# Designing a nanobody against Hcp1

The target is an Hcp1 family type VI secretion system effector from Pseudomonadota.

Target sequence: MAVDMFLKLGDIKGESLAVGHTEEIEVLSWSWGCSQTGTTHTGTGGGTGTASVQDLTISKYVDKSSPTIVQSCCQGVHMPEAVLTLRKAGGNEPVEYLKITLKEVLVSSHSVGSGGGDQVAESITLNFAQFNMEYQPQDNTGAKKGGVVTGKWNIPKNTANCDSGPGASPSSSSSSRGSSSPRP

Starting nanobody, numbered sequentially rather than by an antibody scheme: EVQLLESGGGEVQPGGSLRLSCAASGFTFSTYDMSWYRQAPGKQREWVSVIFINGNTFYAESVKGRFTISRDNAKNTLYLQMSSLRAEDTAVYYCAKIRFGGVFFNPDSVDYWGQGTLVTVKP

Co-folded model of the target and the binder:
């Protein structure tokens, strides 16, 4: 039943000991979503709207990352990247079945507290300019089945073209090279 | 519509055990942190335990080592196994669905409450 969930948040170090995710932040739960204001009217030539993308919400242990996260939130520091990775045990190797990569990340809120015991948890939200969600399909044994399926968005540009940020492909998409097509 | 239906309460002697259940419907159970709260007569509702979507659990200090929270995502059911019960455990116990981004020990983070099930530990 347990699912391993890790957050790599810029250069901020957590306390994970997991192979492949050492010093990442161990995540207790997460939530995320988006919505669209557009309509699908068939007689009008289509309604377009704007995507409303929620900040990514993370529940985590209080750990060595926590003071730096609080300070980052107060200062409004942007980080180039954050990566949420979900992994489950299967076959001979654990499969990382969901990965969400965020670009130009801001800690937009921090909340911490205790119910009176020695276990302390916090909730953080991450605002970002771009996301890339990658899902690895699996067969009934838990092994990888087929290639990764991706979905991505650049929020300020309102487009799926995400060729900016650290580690991005050095080439723009082939459709963006010196195209002679005129503007409308 | 969201429904949370608790059962399993009753009267026990000190040192006894009970298992509470909470049948959930109307939402995707496996994607929410779930919690138990309790309210003794004349007191405010207090947090008891939480189980996160990754399966990890936290407990209030007053119940740690005696209570065990668990979930069965296939049956959409939350459980609380209570043992070594004491008179101060007498309360109405509530199943709670924690909203996304909520802090589990804060009752303002609860989206929906169950109707509650009474546990009475006789003196």

All structures and binding outcomes here come from computation, not from measurement.

## 1. F52I

Problem: In the nanobody's CDR2, F52 rests against target L28. How does the swap F52I fare?

Solution: The mutant ranks far worse than the start, which remains the working design. No reliable binding pose emerges. Isoleucine is also hydrophobic, so the ring's reach or flat shape probably matters.

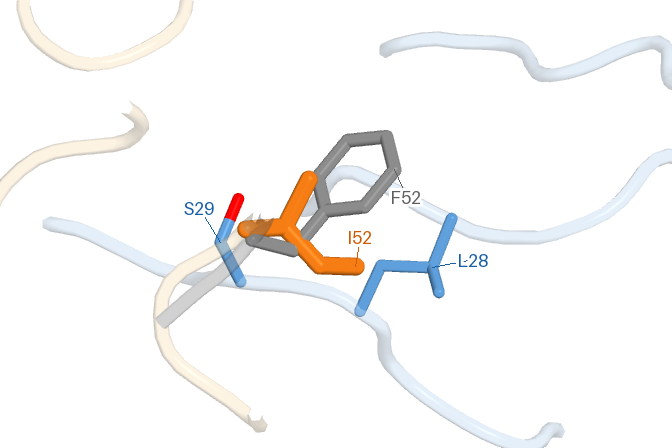
F52I overlaid on the earlier pose near target L28 and S29, with the old side chain gray, the new one orange and target residues blue. Only one of the repeated predictions is pictured each time, with dashes for its possible hydrogen bonds; the text follows the consensus of the predictions, so the two can differ.

## 2. D33L

Problem: D33, in CDR1, hydrogen-bonds to target S29. What does D33L do?

Solution: It ranks far worse, and the nanobody cannot be placed with confidence. Leucine has roughly the shape of aspartate but lacks oxygens to accept the serine's hydrogen bond, a likely cause.

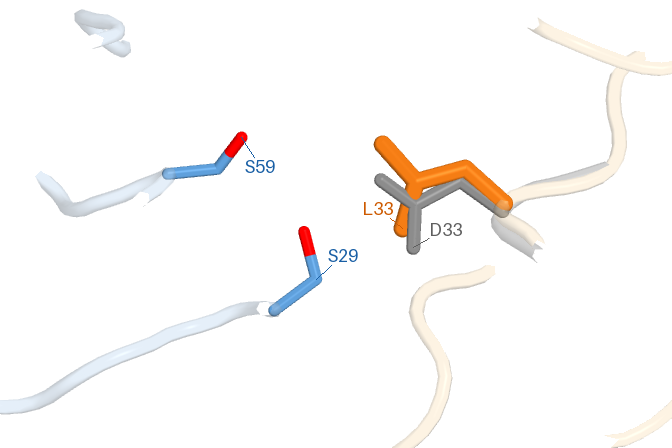
D33L overlaid on the earlier pose, beside target S29 and S59.

## 3. I53L/N54F

Problem: In CDR2, I53 touches target M5 and S29. Its neighbour N54 lies against target M5 and L28, hydrogen-bonds to the V27 backbone and pairs backbone to backbone with L28. How does I53L/N54F compare?

Solution: The pair ranks far worse, with no dependable pose. Putting a bulky ring where a small amide meets the target backbone may be costly, though neither swap is tested alone.

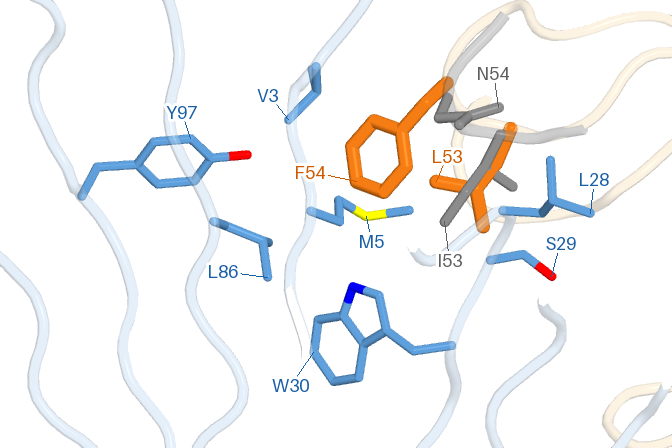
I53L/N54F overlaid on the earlier pose, among target residues including M5, L28, S29 and W30.

## 4. F58L/G101L

Problem: F58 in CDR2 sits against target Y61, Q119, V120 and A121, while G101 in CDR3 only grazes target S31, T57 and S123. What follows from F58L/G101L?

Solution: This mutant ranks worse, and its placement is uncertain. Leucine could cover less surface than the ring, or crowd the space around the former glycine; the effects cannot be separated.

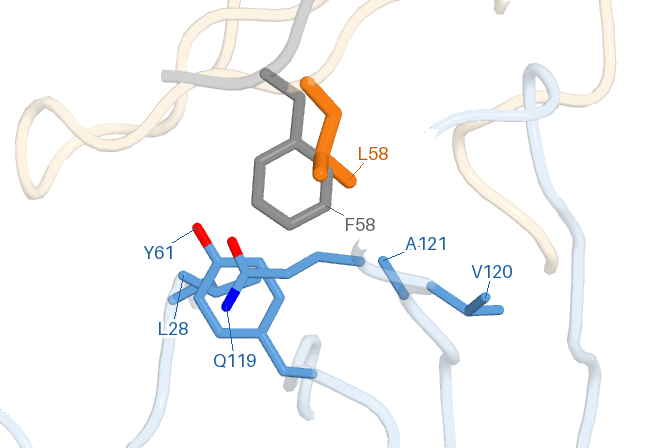
F58L with target L28, Y61, Q119, V120 and A121.

## 5. F100P

Problem: CDR3 residue F100 leans on target S31. Does F100P help or hurt?

Solution: It ranks better and becomes the working design. Proline still touches target S31, while nanobody I53 loses contact with target M5. These contacts do not explain the gain, though proline might favor a useful loop shape.

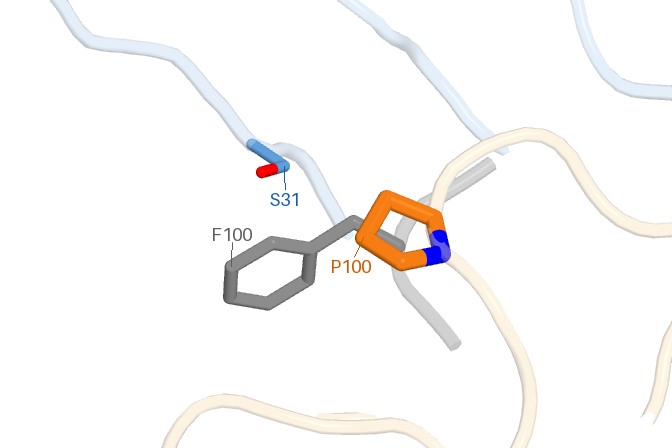
F100P beside target S31.

## 6. P100L/F104P

Problem: Within CDR3, P100 now meets target S31, and F104 meets target A121. Where does P100L/F104P land?

Solution: The double mutant ranks better, and both swaps carry forward. Nanobody L100 keeps the contact with target S31, while the new proline has no consistent partner. Elsewhere, the backbone of nanobody I53 gains a hydrogen bond to target S29, and nanobody V103 and F105 gain contacts with target G113 and A121, respectively. CDR3 may have settled into a closer fit, but neither swap can take sole credit.

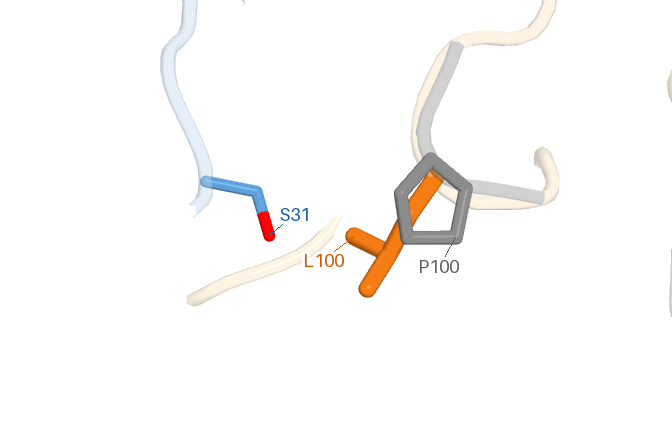
P100L beside target S31.

## 7. F58N

Problem: In the working design, nanobody F58 covers target Y61, Q119 and A121. What happens with F58N?

Solution: The mutant ranks worse. Asparagine only brushes target Y61 and Q119. Hydrogen bonds also disappear between nanobody N56 and target Y61, and from the backbones of nanobody I53 and Y59 to target S29 and Q119, respectively. The ring seems to brace the surrounding CDR2 contacts.

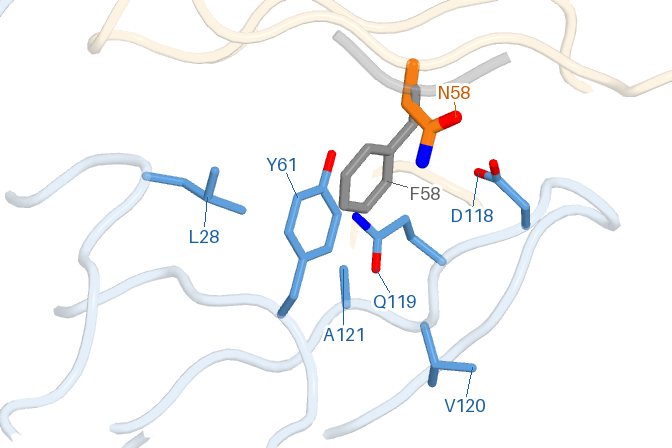
F58N with nearby target residues, including Y61, Q119 and A121.

## 8. F58R

Problem: Nanobody F58 still lies on target Y61, Q119 and A121. How does F58R, with its long side chain, perform?

Solution: Arginine ranks far worse and yields no trustworthy pose. A flexible, charged chain is probably a poor substitute for a nonpolar ring against the target's tyrosine and alanine.

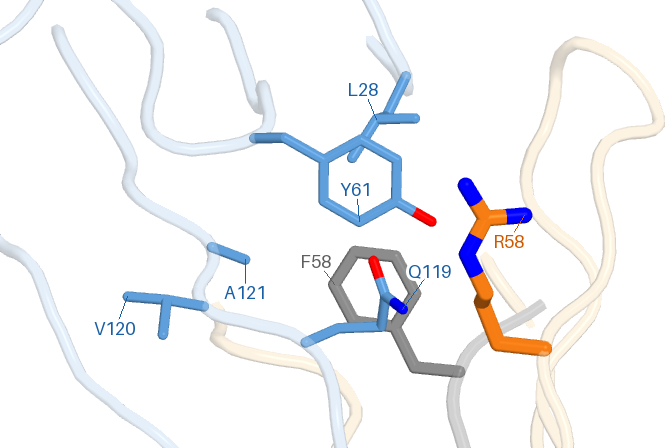
F58R with target L28, Y61, Q119, V120 and A121.

## 9. I53T/L100P

Problem: Nanobody I53 touches target S29 and hydrogen-bonds to it through its own backbone, while nanobody L100 touches target S31. What is the effect of I53T/L100P?

Solution: It ranks about the same, so the working design keeps I53 and L100. Threonine still contacts target S29, without the backbone bond, and proline contacts target S31. Both positions appear to accept compact side chains, although opposing effects could be cancelling.

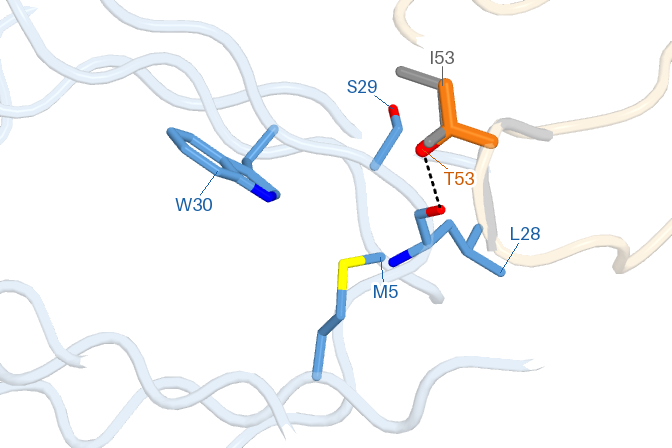
I53T with target M5, L28, S29 and W30.

## 10. D33Y

Problem: Nanobody D33 forms a hydrogen bond with target S29. What comes of D33Y, which offers a hydroxyl?

Solution: Tyrosine ranks far worse, leaving the binding geometry unresolved. Its hydroxyl sits beyond a large ring and probably overshoots the serine. Together with D33L, this suggests a need for a short hydrogen-bond acceptor.

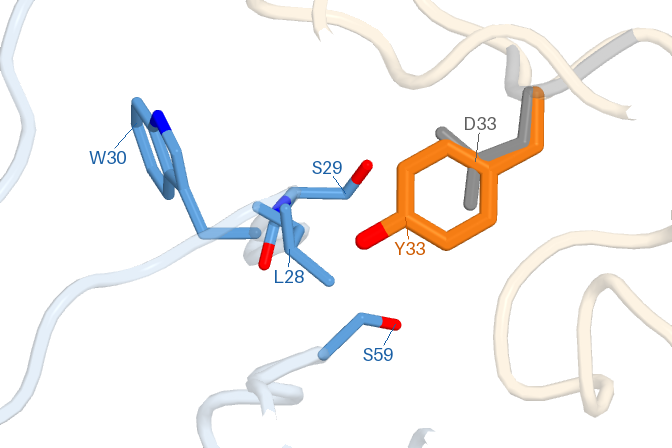
D33Y overlaid on the earlier pose, near target L28, S29, W30 and S59.

## 11. F58Q

Problem: F58Q puts a neutral amide where the nanobody's ring meets target Y61, Q119 and A121. How does it rank?

Solution: Far worse, and no convincing pose is found. Glutamine reaches farther than asparagine and lacks arginine's charge, so the shared shortcoming is likely the missing broad, nonpolar face.

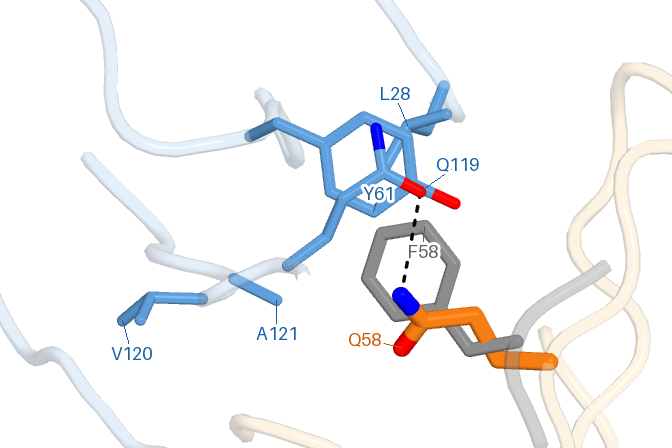
F58Q with target L28, Y61, Q119, V120 and A121.

## 12. I53Q

Problem: Nanobody I53 rests on target S29, with a hydrogen bond from its backbone to that residue. What does I53Q change?

Solution: This mutant ranks far better and takes over as the working design. Glutamine preserves the interactions with target S29 and adds a hydrogen bond to the backbone of target W30. Its amide apparently reaches a polar group on the strand that isoleucine cannot bond to and threonine may be too short to meet.

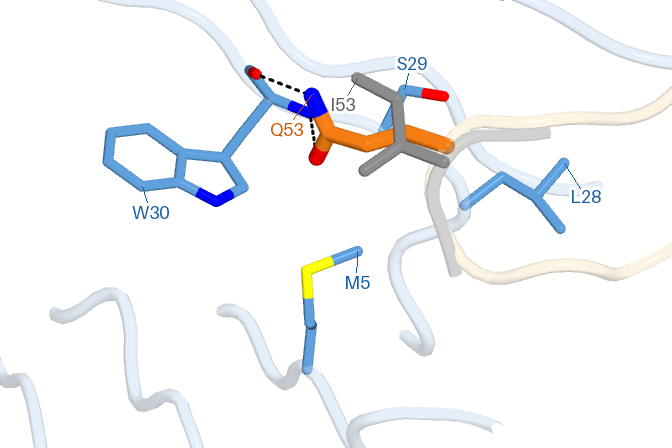
I53Q with target M5, L28, S29 and W30.

## 13. F105Q

Problem: F105, in CDR3, spreads across target G113, S114, G115 and A121. How does F105Q fare?

Solution: The swap ranks far worse. Of those target contacts, glutamine retains only S114 and G115, and nanobody Q53 loses its backbone bond to target S29. Glycines leave the target backbone exposed, giving a surface that probably suits a flat ring more than a narrow polar chain.

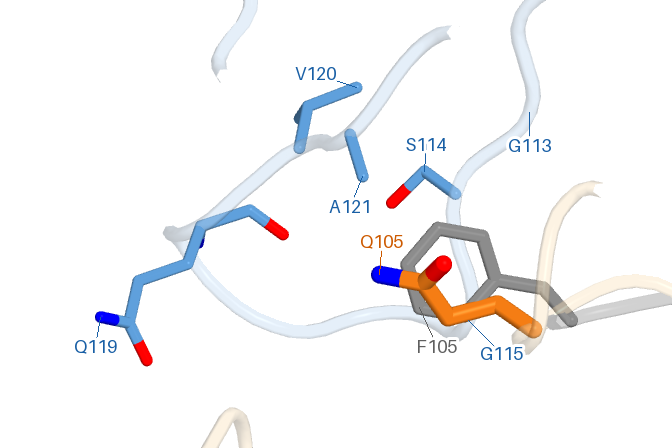
F105Q with target residues including G113, S114, G115 and A121.

## 14. Q53Y

Problem: Nanobody Q53 contacts target S29 and hydrogen-bonds to both that residue and the W30 backbone. What is the result of Q53Y?

Solution: It ranks far worse, with no well-defined pose. The rigid ring may be too bulky here, or unable to aim its hydroxyl where the flexible amide bonded.

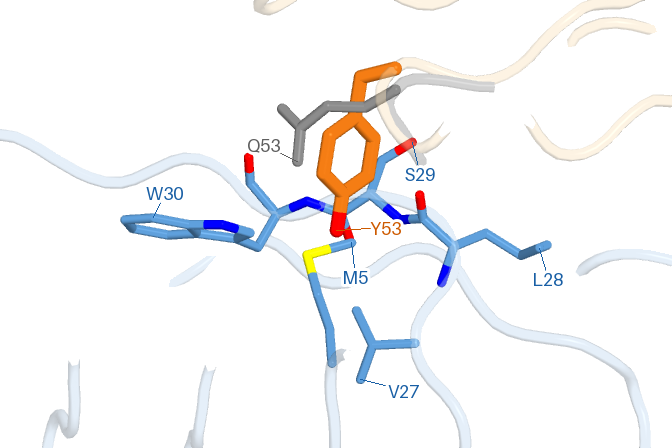
Q53Y overlaid on the earlier pose, near target M5, V27, L28, S29 and W30.

## 15. F52T

Problem: Nanobody F52 presses against target L28. Where does F52T place?

Solution: Threonine ranks far worse, and the complex cannot be modelled reliably. Both polar threonine and nonpolar isoleucine fall short, which again points to the ring's size and shape as the match for the target's leucine.

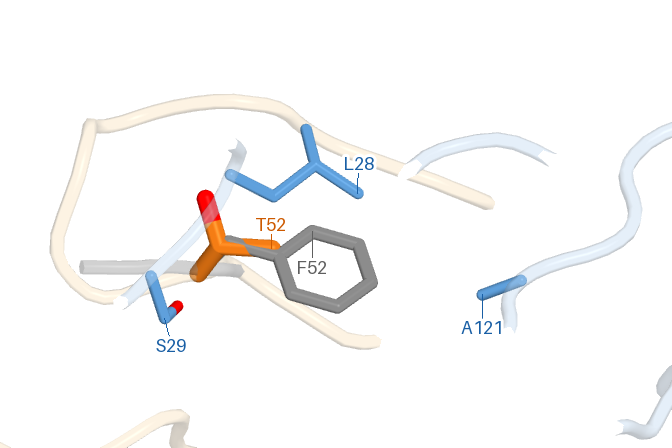
F52T overlaid on the earlier pose, near target L28, S29 and A121.

## 16. D33K/F105I

Problem: Nanobody D33 bonds to target S29, and nanobody F105 covers target G113, S114, G115 and A121. What happens with D33K/F105I?

Solution: Together they rank far worse and give no credible pose. Lysine replaces a short acceptor with a long, oppositely charged donor, while isoleucine removes the flat ring. Earlier mutants show that both positions are sensitive, so either swap could be responsible.

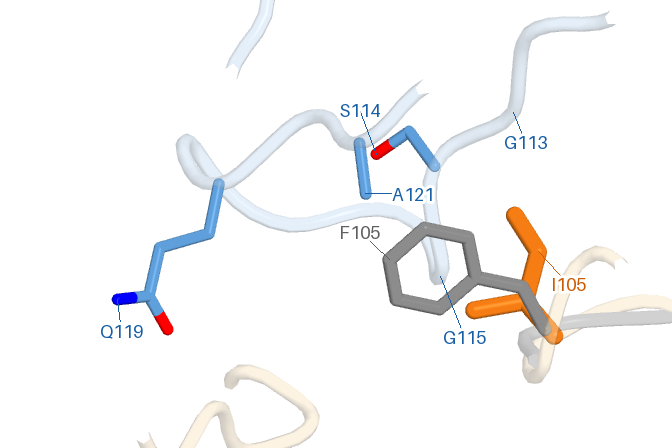
F105I overlaid on the earlier pose, near target G113, S114, G115, Q119 and A121.

## 17. V103S

Problem: V103, in CDR3, lies along target S111, V112 and G113. How does V103S compare?

Solution: Serine ranks worse, so valine stays. The new residue makes no lasting contact with the target. The backbone of nanobody T57 gains a hydrogen bond to target Q119, but that of nanobody Q53 loses its bond to target S29. Valine's methyl groups probably help seat the loop on the strand.

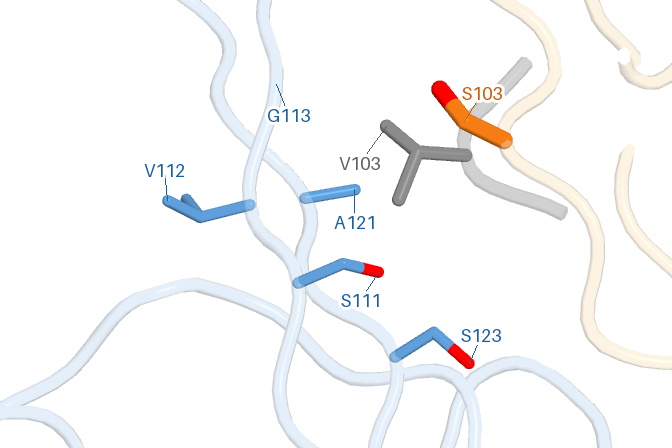
V103S with target S111, V112, G113, A121 and S123.

## The final design

The best design overall is mutant 12, which carries I53Q/F100L/F104P relative to the start. It ranks far better than the starting nanobody, and its interface is predicted with confidence.

Final sequence: EVQLLESGGGEVQPGGSLRLSCAASGFTFSTYDMSWYRQAPGKQREWVSVIFQNGNTFYAESVKGRFTISRDNAKNTLYLQMSSLRAEDTAVYYCAKIRLGGVPFNPDSVDYWGQGTLVTVKP

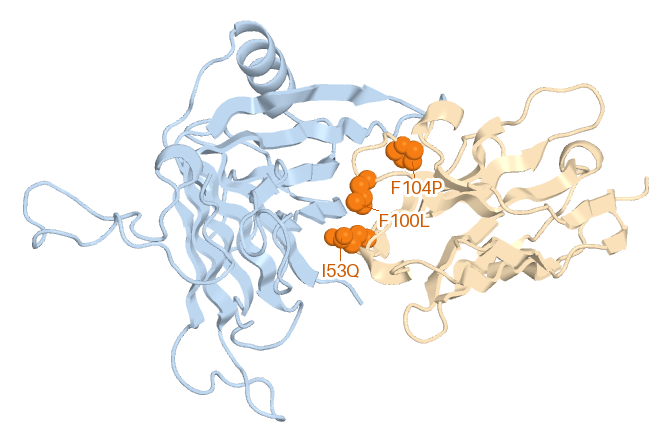
The final complex, with the target pale blue, the nanobody pale orange and side chains that differ from the start as orange spheres.

## What this target wants from a binder

Along target V27 to W30, the predictions favor polar side chains of suitable length. Nanobody D33 supplies a short acceptor for target S29, nanobody Q53 reaches the backbone of target W30, and nanobody N54 bonds to the backbone of target V27 and L28.

They also favor phenylalanine at nanobody position 52 against target L28, at 58 against target Y61, Q119 and A121, and at 105 over target G113 to G115 and A121. A small hydrophobic residue suits nanobody position 103. There is more freedom at nanobody position 100, where leucine and proline both serve, and the ring at 104 appears dispensable.

For predicted binding, avoid trading the rings at nanobody positions 52, 58 and 105 for aliphatic or polar chains, replacing D33 with a nonpolar or long residue, or shrinking V103 to serine. Avoid bulky aromatics at nanobody position 53, and possibly 54, where the models favor slender amides that can bond to the target's backbone.